Side chains at a minibinder's interface with a MaoC-like protein

An arginine projects from a loop of the target, a bacterial MaoC-like domain-containing protein, and meets two aspartates of a 92-residue minibinder. The rest of the site mixes hydrophobic side chains, charges and exposed backbone, and faces the binder's fourth and fifth helices.

Target sequence: MSLTAPVYLEDLALGMEFRSAEHALDEAQIVSFARQFDPQPFHLDAEAAKGTFFQGLAASGWHTAAITMRLLVDSLVFSQGIIGAGGQIDWPRATRPGDVLHVLSKIIDIQLSRSKADRGMVVVESHTLNQNNEVCQRLIAKLIAFRRPEV

Starting binder: SRLEEFLSKFPKEEQEEMKKVFMEMIEYIAKNSGKSEEELYKKLADLVKENAKDPFDFVQVMFRFMKEHGLEYLTLEQIREMNRLLIRIANQ

In silico complex, binder last:
């Protein structure tokens, strides 16, 4: 679900799902990110990557996470932004040049706070999928959601 | 009843709100699952009596019951309606 207005805690429900836009990944992006943040041979050069664990050029897992975050900003439009309080991340499949990624997210828990009544913790499970609907990243994130201001 | 005993501790307005969401939870689950309203009522009322001291605790019990016993029997709109009611109760 993509909303045109900010989402508040009261707007959320267990089992609610969100779908992001798509991101087309190419070799130039992969190399550019790796040069800055993860400069390993299998993320920098297709020929060097052939003899490695990845057996070909692959994006850094952290690059897949950055793309996921970019896609979540537009699909989880929380009123105060996406504010993470922790989580778990797995990379069951590499992402590669030519992949087209999108994110499916599901609310799996809502935890209210006795001490901070203006907010709650929302646990969101996000799967980043390629063009074949194969899971390339699984993210379980604890996100802060705020109540609507009283009028 | 066990629910009324718990509710009697609170202002009338809060009692009515808590009873409303409690009964809606039971009615929606029973209707959609075919389970006994009476048995669902007793189970949830016992959980409230055993685990809740105030409206915030009551809301936590209701969320837990919904997660453990109700999600597959509730529509998204029913969950959203109850979510709004429960959050309001927790913040009174």
């Amino acid at each position: 679900m993509s909303l045109t207005a900010p989402v508040y805690l009261e707007d959320l429900a267990l089992g609610m799902e969100f779908r992001s836009a798509e991101h087309a990944l190419d070799e130039a992006q992969i190399v550019s990110f790796a040069r800055q943040f993860d400069p390993q041979p299998f993320h920098l050069d297709a020929e060097a990557a052939k003899g490695t664990f990845f057996q070909g050029l692959a994006a850094s897992g952290w690059h897949t996470a950055a793309i996921t975050m970019r896609l979540l900003v537009d699909s989880l439009v929380f009123s105060q932004g996406i504010i993470g309080a922790g989580g778990q991340i797995d990379w069951p499949r590499a992402t590669r040049p030519g992949d087209v990624l999108h994110v499916l997210s599901k609310i799996i828990d809502i935890q209210l706070s006795r001490s901070k009544a203006d907010r709650g913790m929302v646990v969101v499970e996000s799967h980043t999928l390629n063009q074949n609907n194969e899971v390339c990243q699984r993210l379980i994130a604890k996100l802060i959601a705020f109540r609507r201001p009283e009028v | 009843s066990r629910l009324e005993e718990f509710l009697s501790k609170f202002p009338k307005e809060e009692q009515e709100e808590m009873k409303k969401v409690f009964m809606e939870m039971i009615e929606y689950i029973a209707k959609n699952s075919g389970k006994s309203e009476e048995e669902l009522y007793k189970k949830l009322a016992d959980l409230v009596k055993e685990n809740a001291k105030d409206p915030f605790d009551f809301v936590q019990v209701m969320f837990r019951f919904m997660k453990e016993h109700g999600l597959e029997y509730l529509t998204l709109e029913q969950i959203r309606e109850m979510n709004r009611l429960l959050i309001r109760i927790a913040n009174q």

Structures and outcomes alike are computed rather than measured, with each effect coming from a comparison of predicted interface scores. Every candidate makes substitutions in the working design, the best binder so far, and is judged against it.

Q: What comes of changing isoleucine 79 to arginine in helix 5?

A: The candidate is far superior by the score and becomes the working design. Ile79 rests against the target's Ala13, whereas Arg79 hydrogen-bonds to the backbone of target Leu14. A long hydrogen-bond donor probably suits this exposed loop. The binder's Phe63 also gains contact with target Ile110, and its Arg80 bonds to the backbone of target Asp11.

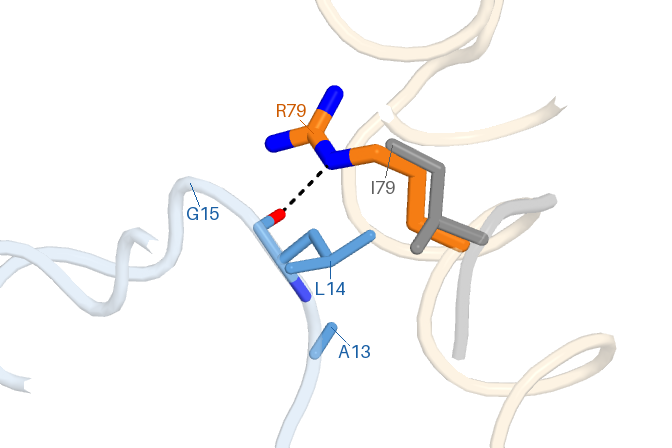
Isoleucine 79 (gray) to arginine (orange), with target Ala13, Leu14 and Gly15 in blue. Each close-up shows one of several predicted models, with close polar atoms joined by dashes; a bond that most other predictions lack is treated as absent in the text.

Q: How does phenylalanine 56 to histidine, in helix 4, fare?

A: It scores about level and is not kept. Phe56 lies against target Leu112, Ser113 and Arg114. Histidine gives up Ser113 but hydrogen-bonds to Arg114 and the Leu112 backbone, which the binder's Gln60 now also reaches. The polar gains may just offset the smaller ring.

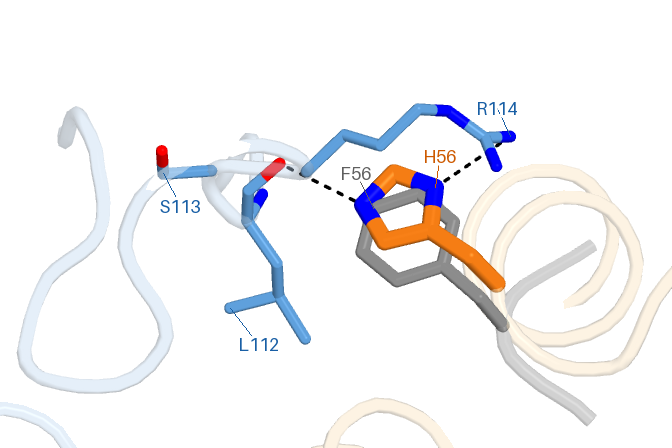
Phenylalanine 56 to histidine, beside target Leu112, Ser113 and Arg114.

Q: What about aspartate 54 to glutamate in a loop, methionine 66 to aspartate in helix 4, and arginine 80 to valine in helix 5?

A: Together they are far inferior by the score. Position 54 loses its salt bridge to target Arg114, Asp66 only grazes the target Leu14 that methionine covered, and Val80 cannot bond to target Asp11. The binder's Arg79 loses its backbone bond too. This candidate alone cannot show which loss matters.

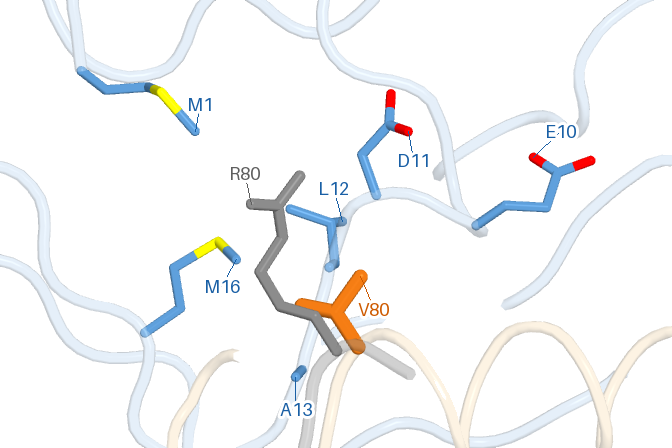
Arginine 80 to valine, near target Glu10, Asp11, Ala13 and Met16.

Q: What does leucine 71 to threonine do in helix 4?

A: The result is inferior by the score. Both side chains touch target Leu14, but threonine is shorter and partly polar, so it probably covers that leucine less well. The binder's Phe63 and Asn91 also lose contact with target Ile110 and Ala117, respectively.

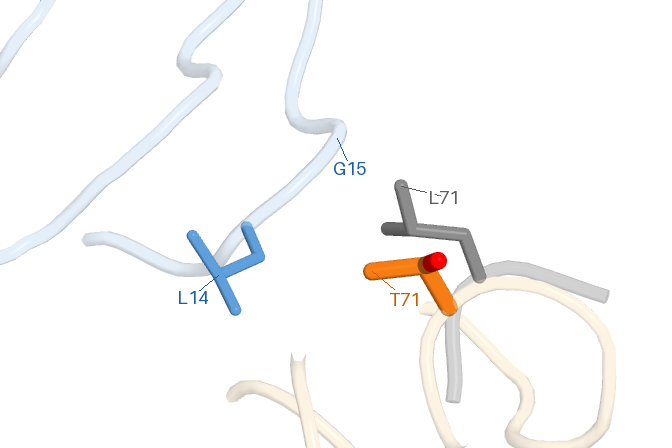
Leucine 71 to threonine, with target Leu14 and Gly15.

Q: And arginine 80 to alanine?

A: The score hardly moves, and arginine stays. Alanine gives up the bond to the target's Asp11 backbone and the packing against its Ala13 and Met16, while binder Arg79 settles against target Leu14. Arg80 appears dispensable, perhaps because its neighbour compensates.

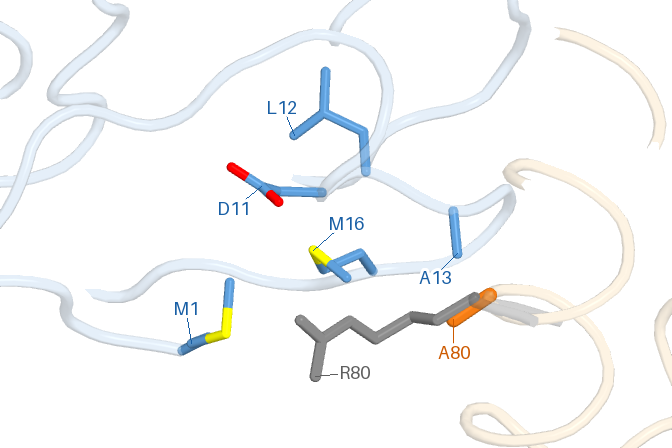
Arginine 80 to alanine, near target Asp11, Leu12, Ala13 and Met16.

Q: How does leucine 76 to valine, in helix 5, compare?

A: It is about even by the score and is set aside. Leucine lies against target Met16, which the shorter valine scarcely reaches. That contact seems to contribute little.

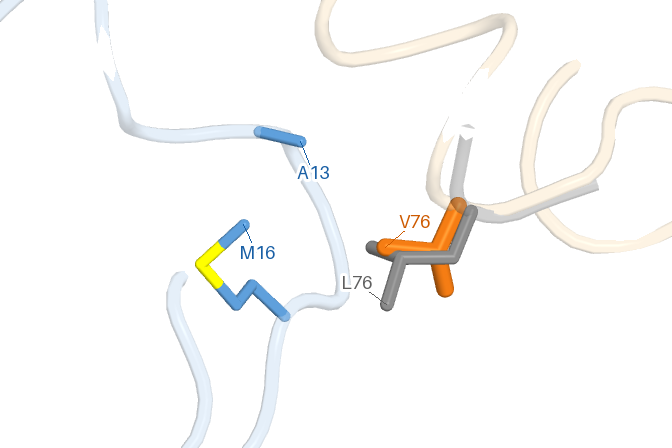
Leucine 76 to valine, with target Ala13 and Met16.

Q: What if helix 4 takes phenylalanine 56 to lysine, phenylalanine 63 to isoleucine and leucine 71 to methionine?

A: The score is essentially unchanged, so none is carried forward. Lys56 bonds to the backbone of target Ser113, Ile63 keeps target Ile110, and Met71 keeps target Leu14. Both rings' contacts with target Leu112 disappear, but the binder's Val59 and Gln60 now engage it, which may balance the loss.

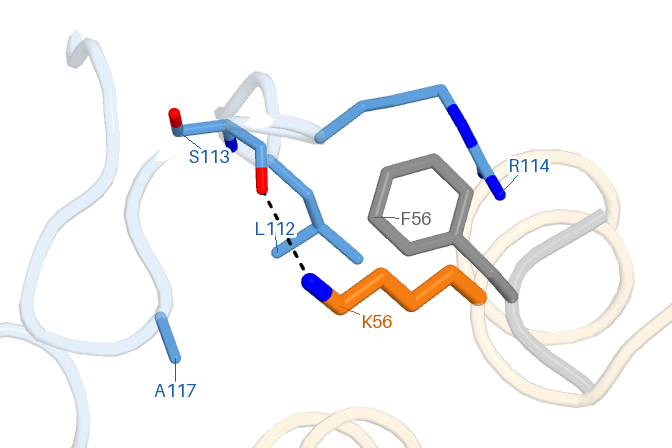
Phenylalanine 56 to lysine, beside target Leu112, Ser113 and Arg114.

Q: What follows from valine 59 to methionine in helix 4, with isoleucine 87 to phenylalanine and asparagine 91 to glutamine in helix 5?

A: By the score, this candidate is far inferior. Met59 reaches target Leu112, Phe87 trades target Arg147 for Ile110, and Gln91 hydrogen-bonds to Arg147. However, binder positions 63, 66 and 80 lose their packing against target Leu112, Leu14 and Met16, respectively. The added bulk may unseat the helices.

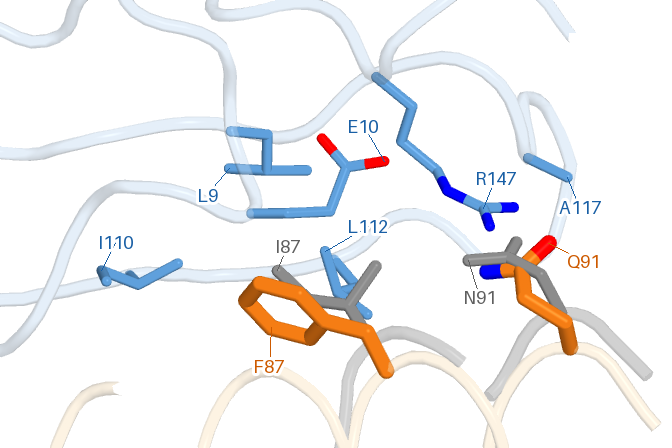
Isoleucine 87 to phenylalanine and asparagine 91 to glutamine, near target Leu9, Ile110, Leu112 and Arg147.

Q: What is the effect of asparagine 91 to methionine?

A: It roughly ties the working design and is not adopted. Methionine keeps target Ala117 and Arg147, adds Leu112, and bonds to Arg147 through its own backbone. Binder Phe63 loses target Ile110, possibly cancelling those gains.

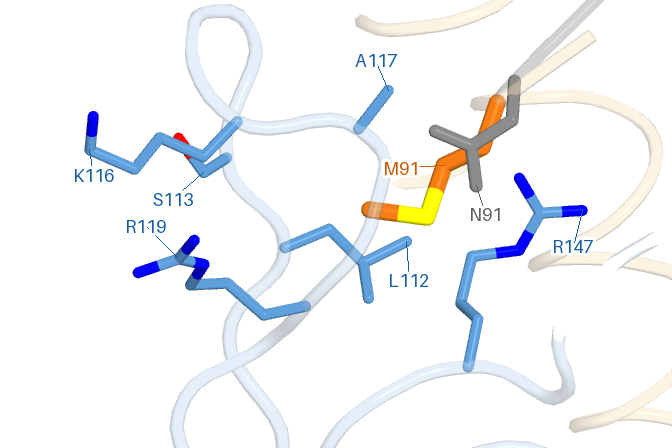
Asparagine 91 to methionine, with target Leu112, Ala117 and Arg147.

Q: How about phenylalanine 63 to tyrosine?

A: This is superior by the score, and Tyr63 joins Arg79 in the working design. Either ring sits against target Ile110 and Leu112, and the hydroxyl shows no new bond to the target. Binder Arg80 shifts its packing from target Ala13 and Met16 to Asp11, but the contacts do not clearly explain the gain.

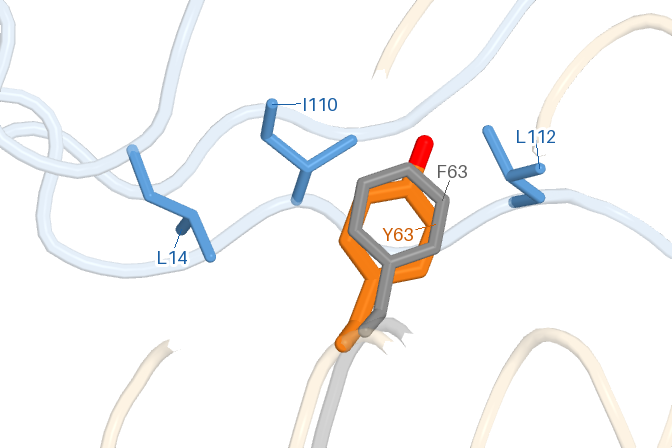
Phenylalanine 63 to tyrosine, beside target Leu14, Ile110 and Leu112.

Q: What happens with glutamate 24 to glutamine in helix 2?

A: The score stays about the same, and glutamate remains. Neither residue makes lasting contact with the target, so this charge probably matters little to the interface.

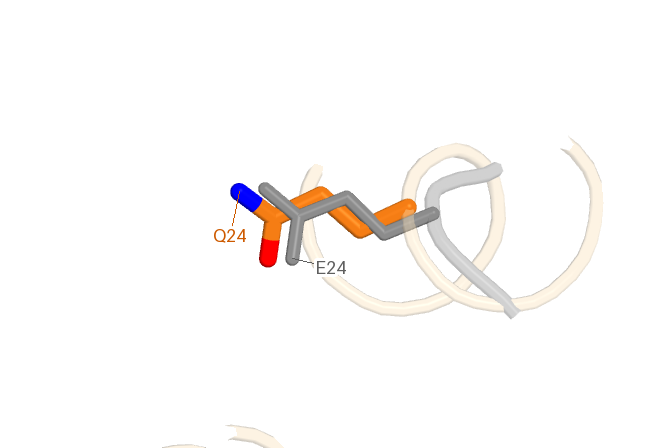
Glutamate 24 to glutamine, with no target residue near enough to draw.

Q: What about aspartate 54 to isoleucine, leucine 76 to glutamine and arginine 80 to glutamate?

A: The combination is inferior by the score. Ile54 touches target Arg114, but the salt bridges from binder positions 54 and 57 are both gone. Gln76 and Glu80 contact target Met16, and the bond to target Asp11 is lost. Leaving Arg114 unpaired, or placing an acid near the target's Glu10 and Asp11, could be responsible.

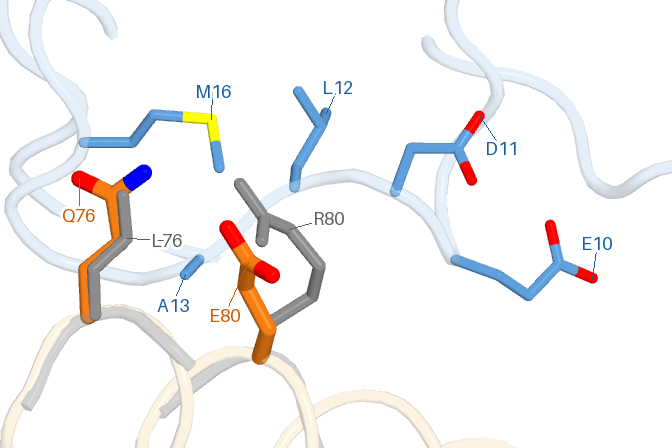
Arginine 80 to glutamate and leucine 76 to glutamine, near target Glu10, Asp11 and Met16.

Q: How does isoleucine 87 to phenylalanine fare alone?

A: It is far inferior by the score. Isoleucine nestles among target Leu9, Glu10, Leu112 and Arg147. The ring loses Glu10, as does binder Arg84, and binder Asn91 loses Arg147. This niche seems ill-shaped for a rigid ring, which may also explain the earlier candidate containing Phe87.

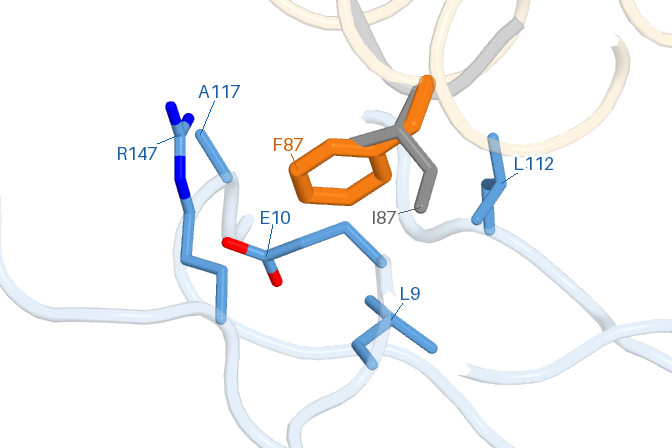
Isoleucine 87 to phenylalanine, with target Leu9, Glu10, Leu112 and Arg147.

Q: And tyrosine 63 to tryptophan?

A: Tryptophan proves far inferior by the score. It keeps target Ile110 and adds a hydrogen bond to its backbone, but leaves target Leu112. Ile63 also left Leu112, in a combination that scored level, so the larger ring's fit may matter more than that loss alone.

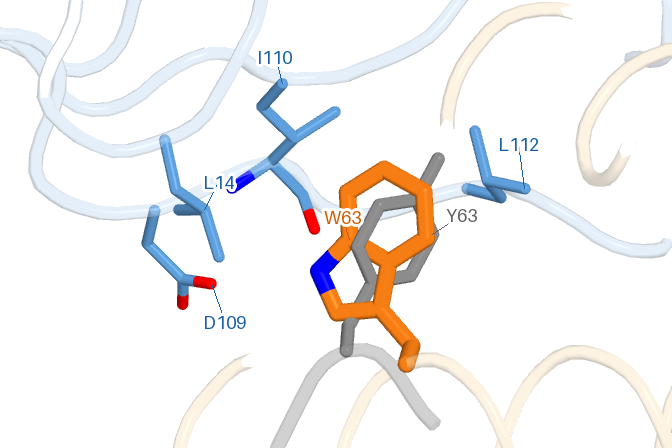
Tyrosine 63 to tryptophan, beside target Leu14, Asp109, Ile110 and Leu112.

Q: What comes of tyrosine 63 to glutamate, isoleucine 87 to methionine and asparagine 91 to histidine?

A: By the score, the set is inferior. Glu63 merely brushes target Ile110 and Leu112. Met87 retains isoleucine's partners, and His91 bonds to the target backbone at Ser113 instead of Ala117. Binder Asn83 loses its bond to target Leu9. Replacing a ring with a charge beside hydrophobic residues is a plausible cause, though it is not isolated.

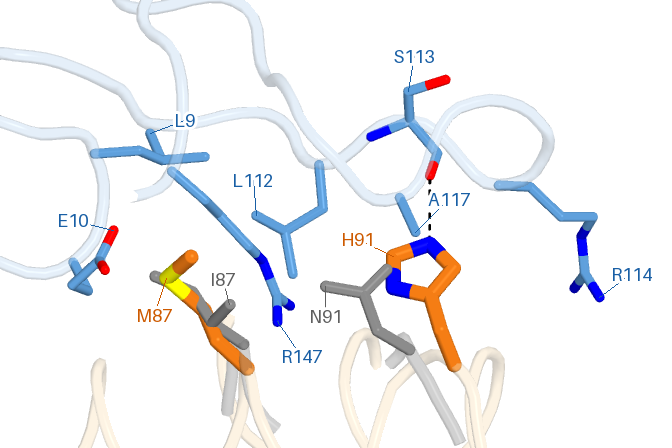
Isoleucine 87 to methionine and asparagine 91 to histidine, near target Leu9, Ser113, Ala117 and Arg147.

Q: What if valine 59 to alanine and glutamine 60 to glutamate, in helix 4, accompany asparagine 83 to aspartate in helix 5?

A: The candidate is far inferior by the score. Positions 59 and 60 only skim target Leu112, before and after. Asn83 hydrogen-bonds to the backbone of target Leu9 and Leu12, whereas Asp83 simply touches Leu12. Aspartate lacks the amide's donor group, making it the likeliest cause, although the other substitutions may contribute.

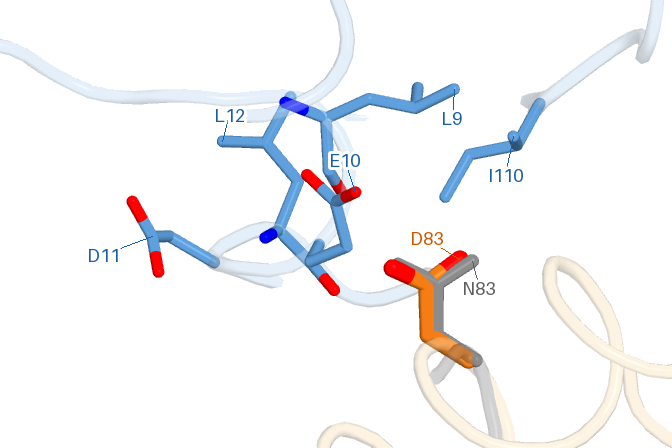
Asparagine 83 to aspartate, with target Leu9, Glu10, Asp11 and Leu12.

Q: What does aspartate 54 to glutamate do alone?

A: It scores about level, and aspartate stays. Its salt bridge to target Arg114 disappears, but binder Asp57 still supplies one, which may suffice. Since alanine was tolerated at position 80, suspicion in the earlier combination with Glu54 now falls on Asp66, without proof.

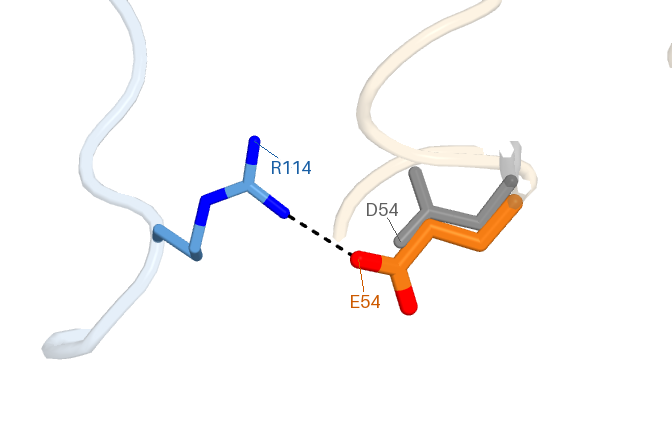
Aspartate 54 to glutamate, with target Arg114.

Q: How do valine 21 to phenylalanine and glutamate 27 to arginine, in helix 2, fare with phenylalanine 56 to histidine?

A: They are superior by the score, and all three enter the working design. Positions 21 and 27 have no lasting target contact before or after. His56 again bonds to target Arg114 and the Leu112 backbone. Binder Gln60 bonds to the backbone of target Ile110 and Leu112, and binder Tyr63 reaches target Leu14. Histidine alone made no clear difference before Tyr63 arrived, so the gain may depend on that tyrosine or on indirect effects from helix 2.

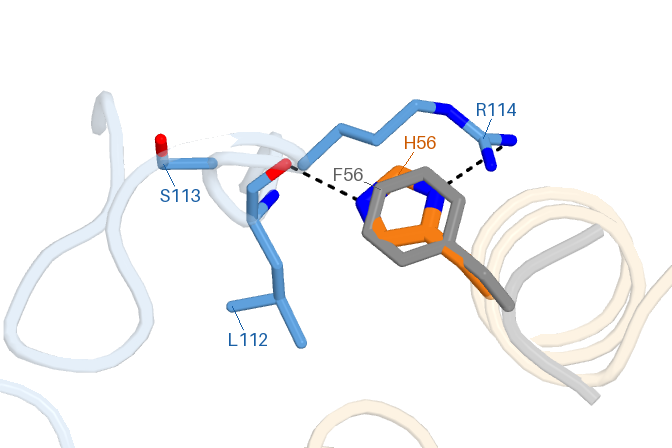
Phenylalanine 56 to histidine, near target Leu112, Ser113 and Arg114.

The best design overall carries Phe21, Arg27, His56, Tyr63 and Arg79. It is far superior to the start by the score, and its interface is predicted with confidence.

Final binder: SRLEEFLSKFPKEEQEEMKKFFMEMIRYIAKNSGKSEEELYKKLADLVKENAKDPHDFVQVMYRFMKEHGLEYLTLEQRREMNRLLIRIANQ

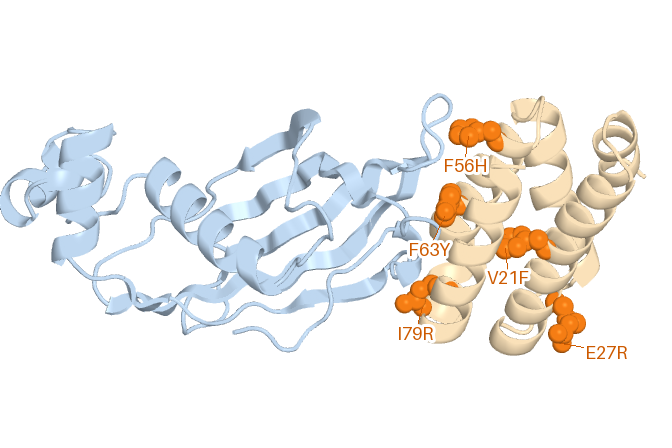
The final complex, with the target pale blue, the binder pale orange and side chains that differ from the start as orange spheres.

The predictions favor a binder that hydrogen-bonds to this target's exposed backbone while covering the hydrophobic residues beside it. On helix 5, that means arginine at 79, a compact branched isoleucine at 87 and probably an amide at 83. On helix 4, it means tyrosine at 63 over target Ile110 and Leu112, with sizeable nonpolar side chains at 71 and probably 66 against target Leu14. The binder's His56 and Gln60 add backbone bonds in the final setting, and at least one acid facing target Arg114 seems worth keeping. Binder positions 24, 54, 76, 80 and 91 each tolerate a single substitution.

The predictions disfavor phenylalanine at 87, tryptophan at 63 and threonine at 71. Less certainly, because they appear only in combinations, acids at 63, 66 and 83 are also to be avoided.